# A nanobody against a PaaI family thioesterase

The starting design is a nanobody (VHH) modelled against a PaaI family thioesterase from Actinomycetes.

Target sequence: MAGLDFLRAIRDGELPPAPISSPMLMRLEEVDDGRVAFSCEPDESLANPLGSVHGGVMCTILDSALGCAAHSTLPVGVGYTSIEIKVSYLRPVQFGAGKLTAIGTVTKRGRRVIFAEGEVLDADGNVVAAASSSLLVFPIT

Starting nanobody: EVQLVESGGGLVQAGESLRLSCAASGSTSSILVTGWYRQPPGKQREGVAAITKNGNTYYAESVKGRFAISKANAKNTVYLQMNSLRPEDTAVYYCKVQLISGDYWGQGTQVTVSS

Computed backbone of the complex, before any changes:
């Protein structure tokens, strides 16, 4: 199954989401060729000790958005793996402050390496975190 | 510091188009996201569209497919193309930019759509 079709099947409920989606309170919302959006509505279970949303939540939803954006560009029989992800935290997020949207976009579709970037926006349209990632692509056969 | 100048508002009839402009000056290289917000008569201000420094765009559901946000980096200007305007799009439209140091708002431009 090509990556775009696979991800659209997850979005549409035809395939189960990744198991991490439940504990992280995230859902795949939009899937286009080279662009993916996840939502996350954090509750108290995702808070750090100071009452804001744990920084690891931003890392997880961004890793999912950027990785899935890369996956959406891949044909049948091609896999990928993340080489790195760098996350910058730009604004603290409190739980109960509404829906977070993580958007990942492929910026370069190299033959062996895909580059992706993304942001998390809060319910007011502010960027609260940003990330970049590079991903190795390889045939599965 | 960033200063914003909005332009392009006015009176139009339903179905017509307008393009709003938000020209930024000052420390513009630090802008993380530029957004358009609107305040309809007697209602709270609401988000309309946003464009991040990486070019990712976001739209409110009520305008998706009709409005398009874009930027001209060489001019430090963000545009909101508003097509198929409806009377309910009548509002004061505000530009906002986000920097690490804080948010900066324009003064607003009136858009009035008559039936």
């Amino acid at each position: 199954m090509a990556g775009l079709d696979f991800l659209r099947a997850i979005r549409d409920g035809e395939l189960p989401p990744a198991p991490i989606s439940s504990p992280m309170l995230m859902r795949l919302e939009e899937v286009d060729d080279g662009r993916v959006a996840f939502s996350c509505e954090p509750d108290e279970s995702l808070a750090n000790p100071l009452g804001s949303v744990h920084g690891g939540v931003m890392c997880t939803i961004l890793d999912s958005a950027l990785g899935c954006a890369a996956h959406s560009t891949l044909p049948v029989g091609v896999g990928y793996t993340s080489i790195e992800i760098k996350v910058s935290y730009l604004r603290p997020v409190q739980f109960g402050a509404g829906k977070l949207t993580a958007i990942g976009t492929v910026t370069k579709r190299g033959r062996r390496v895909i580059f992706a970037e993304g942001e998390v926006l809060d319910a007011d349209g502010n960027v609260v975190a940003a990330a970049s990632s590079s991903l190795l692509v390889f045939p599965i056969t | 510091e960033v200063q914003l100048v909005e332009s392009g508002g006015g009176l139009v009839q339903a179905g017509e188009s307008l393009r709003l402009s938000c020209a930024a000056s000052g420390s513009t290289s630090s802008i993380l996201v530029t957004g358009w917000y609107r305040q309809p008569p007697g209602k709270q201000r609401e988000g309309v569209a946003a464009i991040t420094k990486n070019g990712n765009t976001y739209y409110a559901e009520s305008v998706k497919g009709r409005f398009a946000i874009s930027k001209a980096n060489a001019k430090n200007t963000v545009y909101l193309q508003m097509n198929s305007l409806r009377p309910e799009d009548t509002a004061v439209y505000y530009c906002k930019v986000q920097l690490i140091s804080g948010d900066y708002w324009g003064q607003g431009t009136q858009v009035t759509v008559s039936s």

All structures here are computed, and every effect described rests on a prediction model's score for the interface, with nothing measured. Residues are numbered sequentially along each chain, not by an antibody scheme.

CDR2 lies against the target's strands. Its Thr52, Asn54 and Asn56 all hydrogen-bond to target Glu119, and Asn56 also reaches target Ile103 and Thr105. In CDR3, Lys96, Gln98 and Asp103 meet the target loops carrying Arg91, Asn126 and Val127, while Val33 of CDR1 rests on that same valine. From the framework, Tyr37 hydrogen-bonds to the backbone of target Asp124, and Lys64 pairs with target Glu30.

Each candidate is built on the baseline, meaning the best design so far, and compared with it.

## CDR3 at the loops and CDR2 at the strands

The first swap, Q98R, decreases predicted affinity. Gln98 lies against the target's Arg91, Asn126 and Val127 and hydrogen-bonds to the Val127 backbone. With arginine there, the model cannot place the nanobody reliably. A longer, positive side chain beside Arg91 may be unwelcome, though there are no dependable new contacts to check this against.

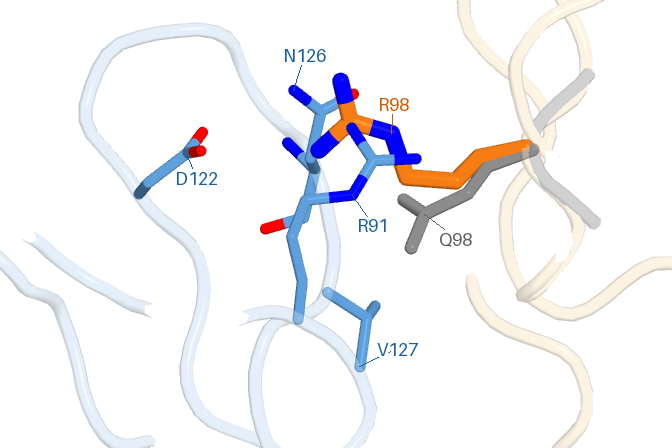
Q98R laid onto the baseline pose, with the old side chain gray, the new one orange, and target Arg91, Asp122, Asn126 and Val127 blue. In every panel, a dashed line is a polar contact in that particular model; only those that persist from model to model count as bonds in the text.

T52V/N56M is inferior by the score. Both original CDR2 residues hydrogen-bond to target Glu119, and Asn56 also bonds to target Thr105. Valine and methionine lack those donor groups, which may explain why the pose becomes uncertain, but the two effects cannot be separated.

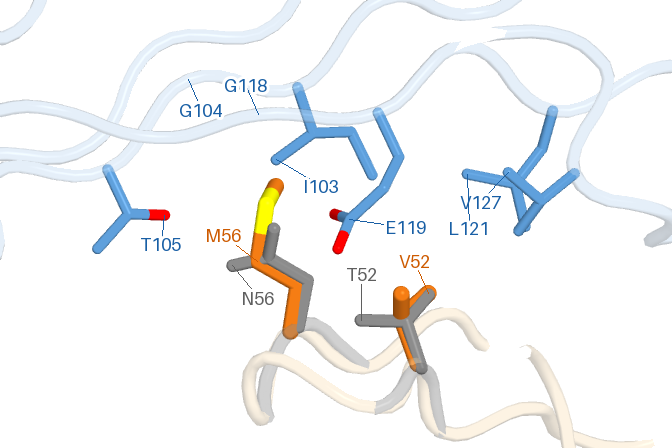
T52V/N56M laid onto the baseline pose, near target Ile103, Thr105, Glu119 and Val127.

With L99V, the score is essentially unchanged. Leucine and valine at this CDR3 position each only graze target Arg91, so there seems to be little to gain or lose. The starting design remains the baseline.

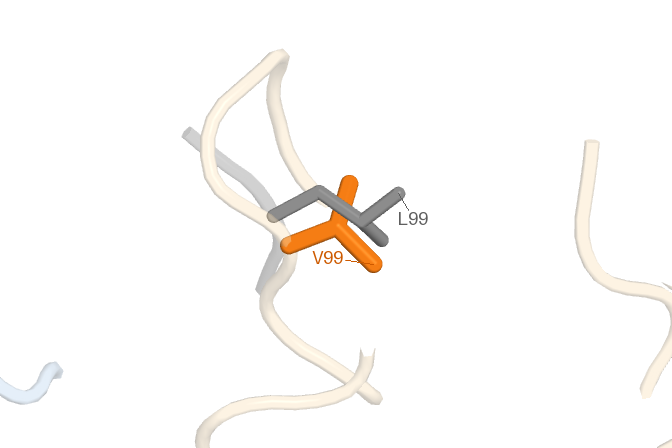
L99V, with no target residue near enough to be drawn.

N54L/I100L brings a large predicted gain. In CDR2, Leu54 gives up the asparagine's hydrogen bond to target Glu119 but spreads across Glu117, Gly118 and Glu119. Glutamates have methylene stems and glycine leaves the backbone exposed, so even an acidic strand can seat a nonpolar side chain. In CDR3, Leu100 reaches target Leu90, where Ile100 has no lasting contact.

The surroundings shift too. Binder Ala50 meets target Gly125, Thr52 meets Val127, and Tyr58 hydrogen-bonds to the Ala123 backbone. The binder loses its Asn56 bond to Thr105, its Lys64 salt bridge and its Gln98 packing on Val127. Either swap or both could be responsible, and both enter the baseline.

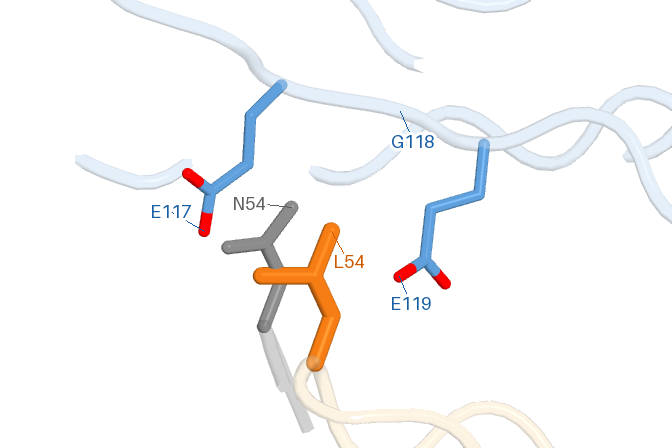
The N54L swap beside target Glu117, Gly118 and Glu119.

L54T, made on this new baseline, gives a predicted loss. Threonine restores a hydrogen bond to target Glu119 but no longer covers Glu117 or Gly118. The recently gained contacts of binder Ala50, Thr52 and Tyr58 vanish, while Asn56 and Gln98 recover their earlier ones. Leucine's broader coverage appears to be worth more than the hydrogen bond.

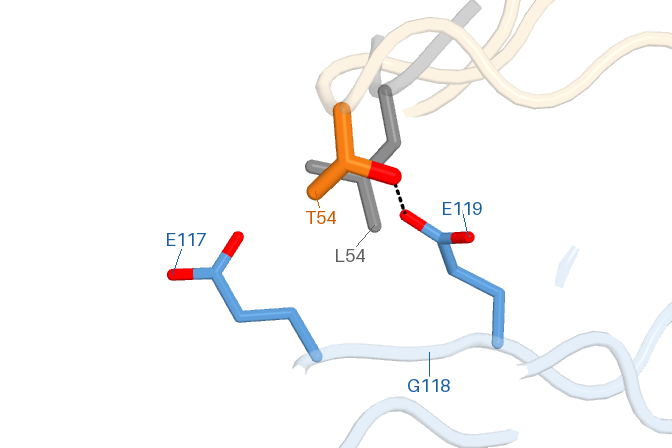
L54T against target Glu117, Gly118 and Glu119.

For T52V/D103W, predicted affinity decreases sharply. Binder Thr52 hydrogen-bonds to target Glu119 while touching Leu121 and Val127, and binder Asp103 forms a salt bridge with target Arg91. The replacements can keep neither polar interaction, and no trustworthy pose emerges. Either loss could be the cause.

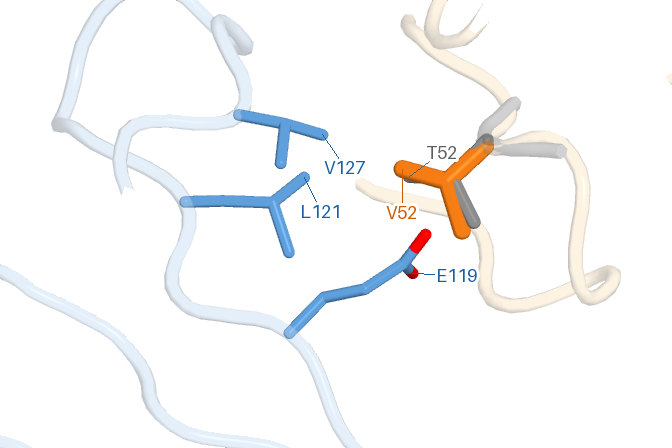
T52V laid onto the baseline pose, beside target Glu119, Leu121 and Val127.

## Around the target's Ala123–Val127 loop

Y58W increases predicted affinity. Tyr58 of CDR2 lies on target Ala123 and Gly125 and hydrogen-bonds to the Ala123 backbone. Tryptophan drops that bond and extends over Asp124 as well. A broad, flat ring plausibly suits a turn whose small residues leave the backbone accessible. Trp58 is carried forward.

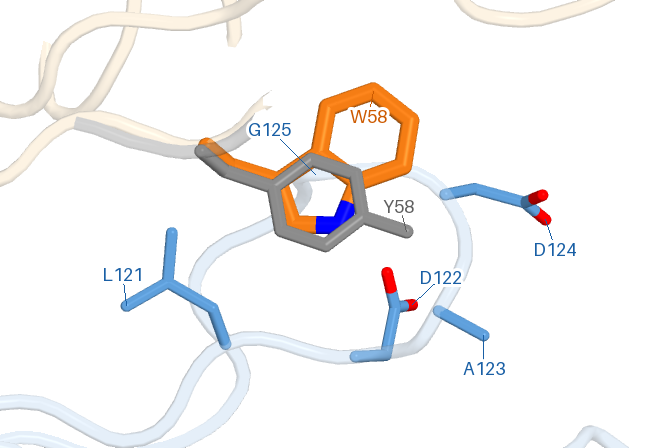
Y58W beside the target stretch from Leu121 to Gly125.

V33A is superior by the score. Val33 of CDR1 presses on target Val127, whereas alanine only brushes it and Gly125. Other binder residues gain contacts: Leu32 with target Leu90, Trp58 with Leu121, and Gln98 with Asn126. The smaller side chain may let its neighbors settle closer. Ala33 joins the baseline.

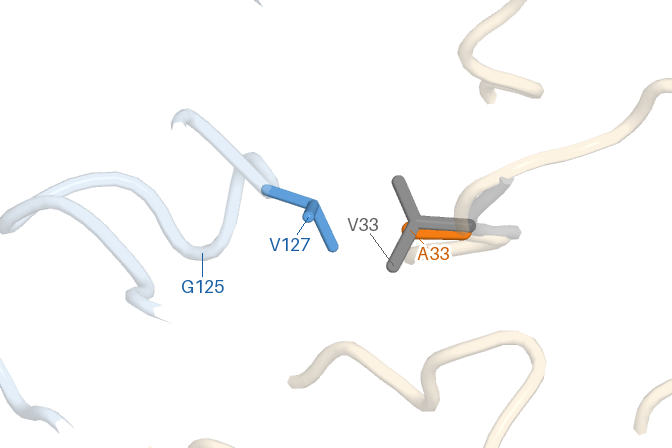
V33A next to target Gly125 and Val127.

## The Glu119 strand and the neighboring loops

Repeating L54T, now alongside Ala33 and Trp58, lowers predicted affinity. Threonine hydrogen-bonds to target Glu119 and this time keeps contact with Glu117, but it still misses Gly118. No other contacts change, which strengthens the inference that leucine's local fit matters.

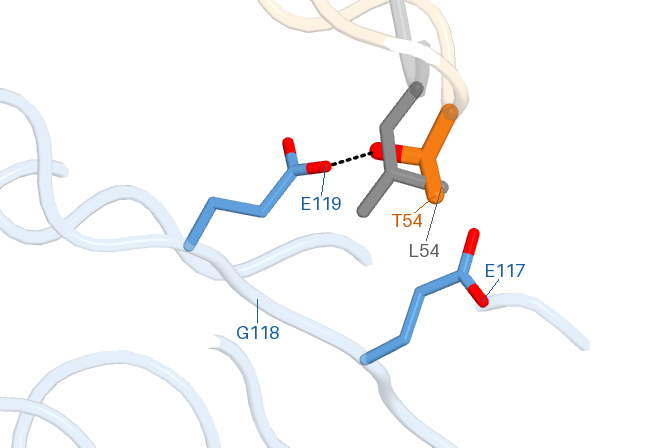
L54T with target Glu117, Gly118 and Glu119.

A50Y produces a large predicted loss. Ala50 of CDR2 sits on target Gly125, and tyrosine reaches Asp124 too. Backbone hydrogen bonds appear between binder Leu54 and target Glu119, and from Trp58 to target Ala123. However, binder Tyr37 loses its bond to the Asp124 backbone and Trp58 leaves Leu121. The ring probably crowds a space that fits a methyl group.

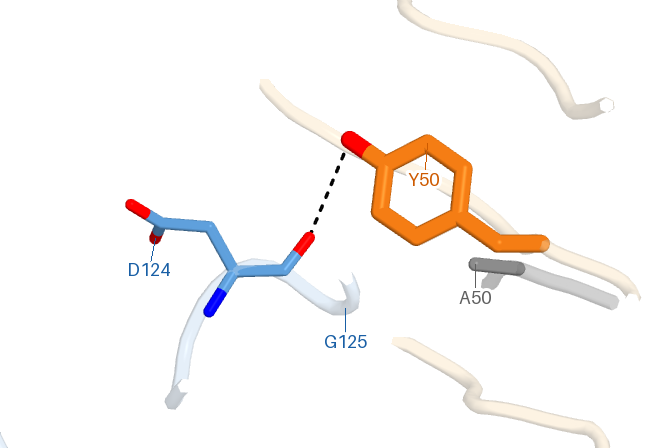
A50Y beside target Asp124 and Gly125.

The T52R/L54D candidate is far inferior by the score, and its pose is unresolved. Arginine could in principle pair with target Glu119, but it is much longer than the threonine lodged by Leu121 and Val127. Aspartate replaces leucine's packing with a negative charge near target Glu117 and Glu119. Crowding and repulsion are both plausible, and neither is isolated.

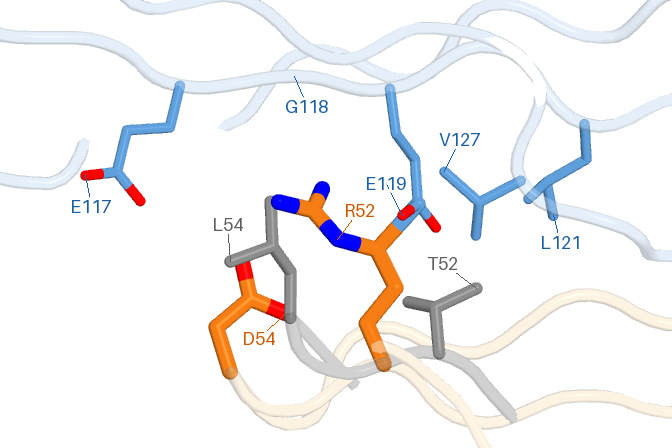
T52R/L54D near target Glu117, Gly118, Glu119, Leu121 and Val127.

Predicted affinity falls steeply with L54N/K96N. The swaps remove the leucine covering the target's Glu117–Glu119 stretch and shorten the CDR3 residue that hydrogen-bonds to target Asn126. The model finds no convincing placement, so what either asparagine would touch is unknown.

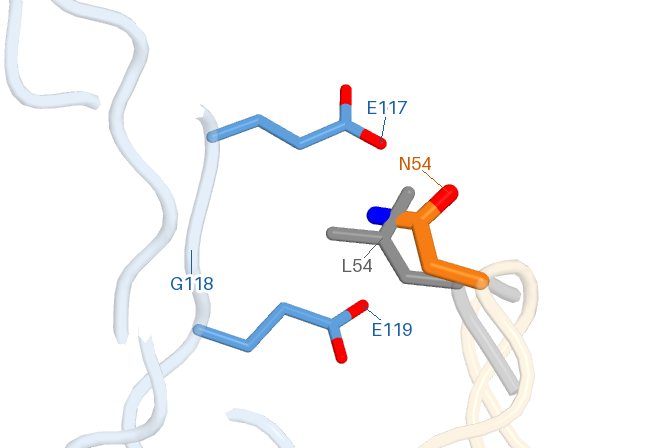
L54N laid onto the baseline pose, by target Glu117, Gly118 and Glu119.

K96L alone causes a large predicted loss. Lys96 sits near the like charge of target Arg91, which looks like a liability, but it also hydrogen-bonds to target Asn126. Leucine keeps no consistent target contact, and binder Tyr37 and Ala50 lose their hold on target Asp124 and Gly125. The lysine's reach and polar tip seem to help seat this loop, outweighing any repulsion.

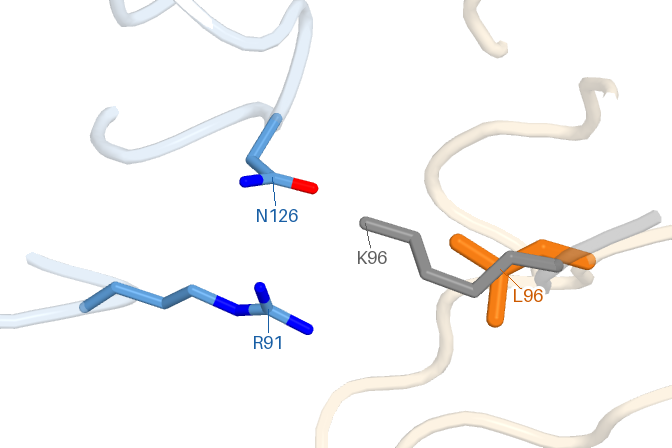
K96L near target Arg91 and Asn126.

L54H scores as inferior to the baseline. Histidine hydrogen-bonds to both target Glu117 and Glu119, and binder Tyr37 gains a bond to target Asn126. Yet position 54 now packs only against Glu117, binder Leu32 and Leu100 both leave target Leu90, and Thr52 leaves Val127. As with threonine, added hydrogen bonds apparently fail to repay lost packing.

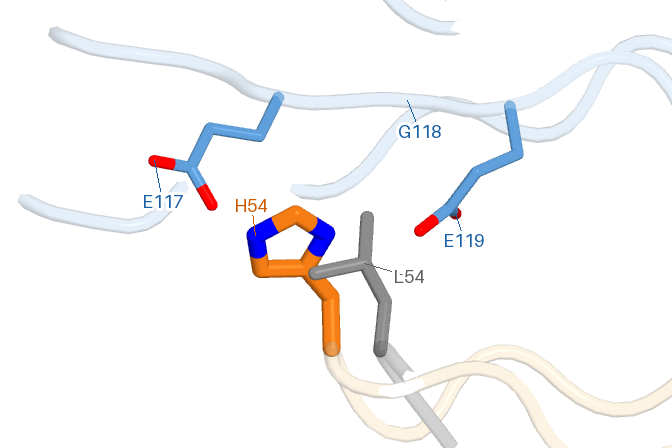
L54H facing target Glu117, Gly118 and Glu119.

L32F/T52D gives a large predicted loss and no reliable pose. Phenylalanine enlarges the CDR1 side chain touching target Leu90, while aspartate puts a negative charge where Thr52 hydrogen-bonds to target Glu119. Repulsion is a reasonable suspect, but the phenylalanine may contribute too.

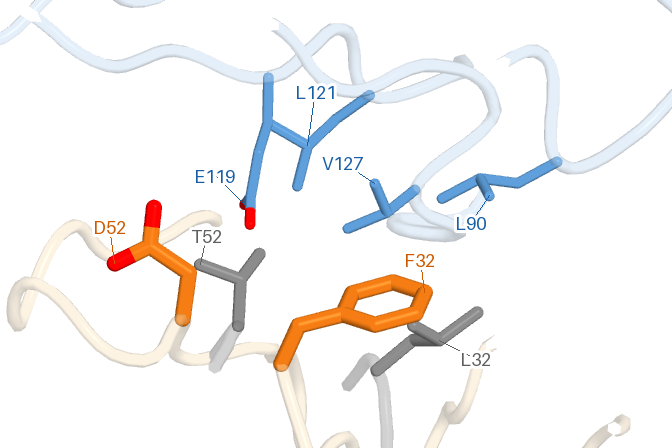
L32F/T52D near target Leu90, Glu119, Leu121 and Val127.

## The resulting interface

The best design carries V33A/N54L/Y58W/I100L. It is far superior to the start by the score, and its interface is modelled with confidence.

Final nanobody: EVQLVESGGGLVQAGESLRLSCAASGSTSSILATGWYRQPPGKQREGVAAITKLGNTWYAESVKGRFAISKANAKNTVYLQMNSLRPEDTAVYYCKVQLLSGDYWGQGTQVTVSS

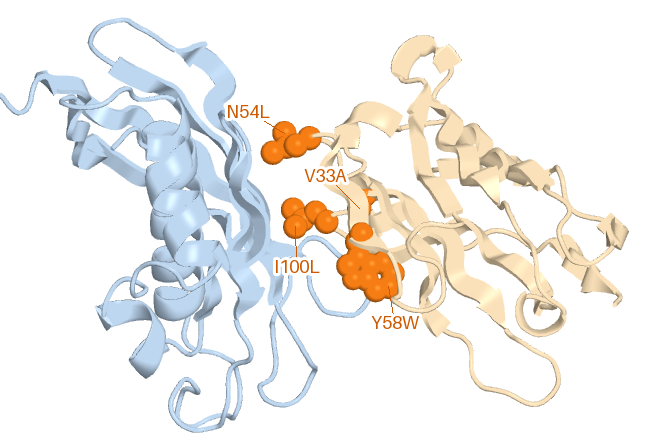
The final complex, with the target pale blue, the binder pale orange, and side chains that differ from the start as orange spheres.

## What the target asks of a binder

Along the target's Glu117–Glu119 strand, the predictions favor nonpolar coverage flanked by neutral hydrogen-bond donors. Leucine at binder position 54 outscores threonine and histidine, while Thr52 and Asn56 engage Glu119. Every candidate altering either of those two is inferior, though always with a second swap present. Acidic residues facing this strand look risky, with the same caveat.

At the target's Ala123–Val127 loop, the predictions favor a broad tryptophan at binder position 58 and small alanines at 33 and 50, with tyrosine at 50 strongly disfavored. Binder Tyr37, Lys96 and Gln98 supply hydrogen bonds to this loop. Leucine at 96 and arginine at 98 are best avoided.

At the other target loop, binder Leu32 and Leu100 cover Leu90 and binder Asp103 pairs with Arg91, although none of these positions is tested alone. Position 99 accepts leucine or valine about equally. Overall, the predictions favor close, well-sized packing that preserves the polar anchors, and extra hydrogen bonds do not compensate when that fit is lost.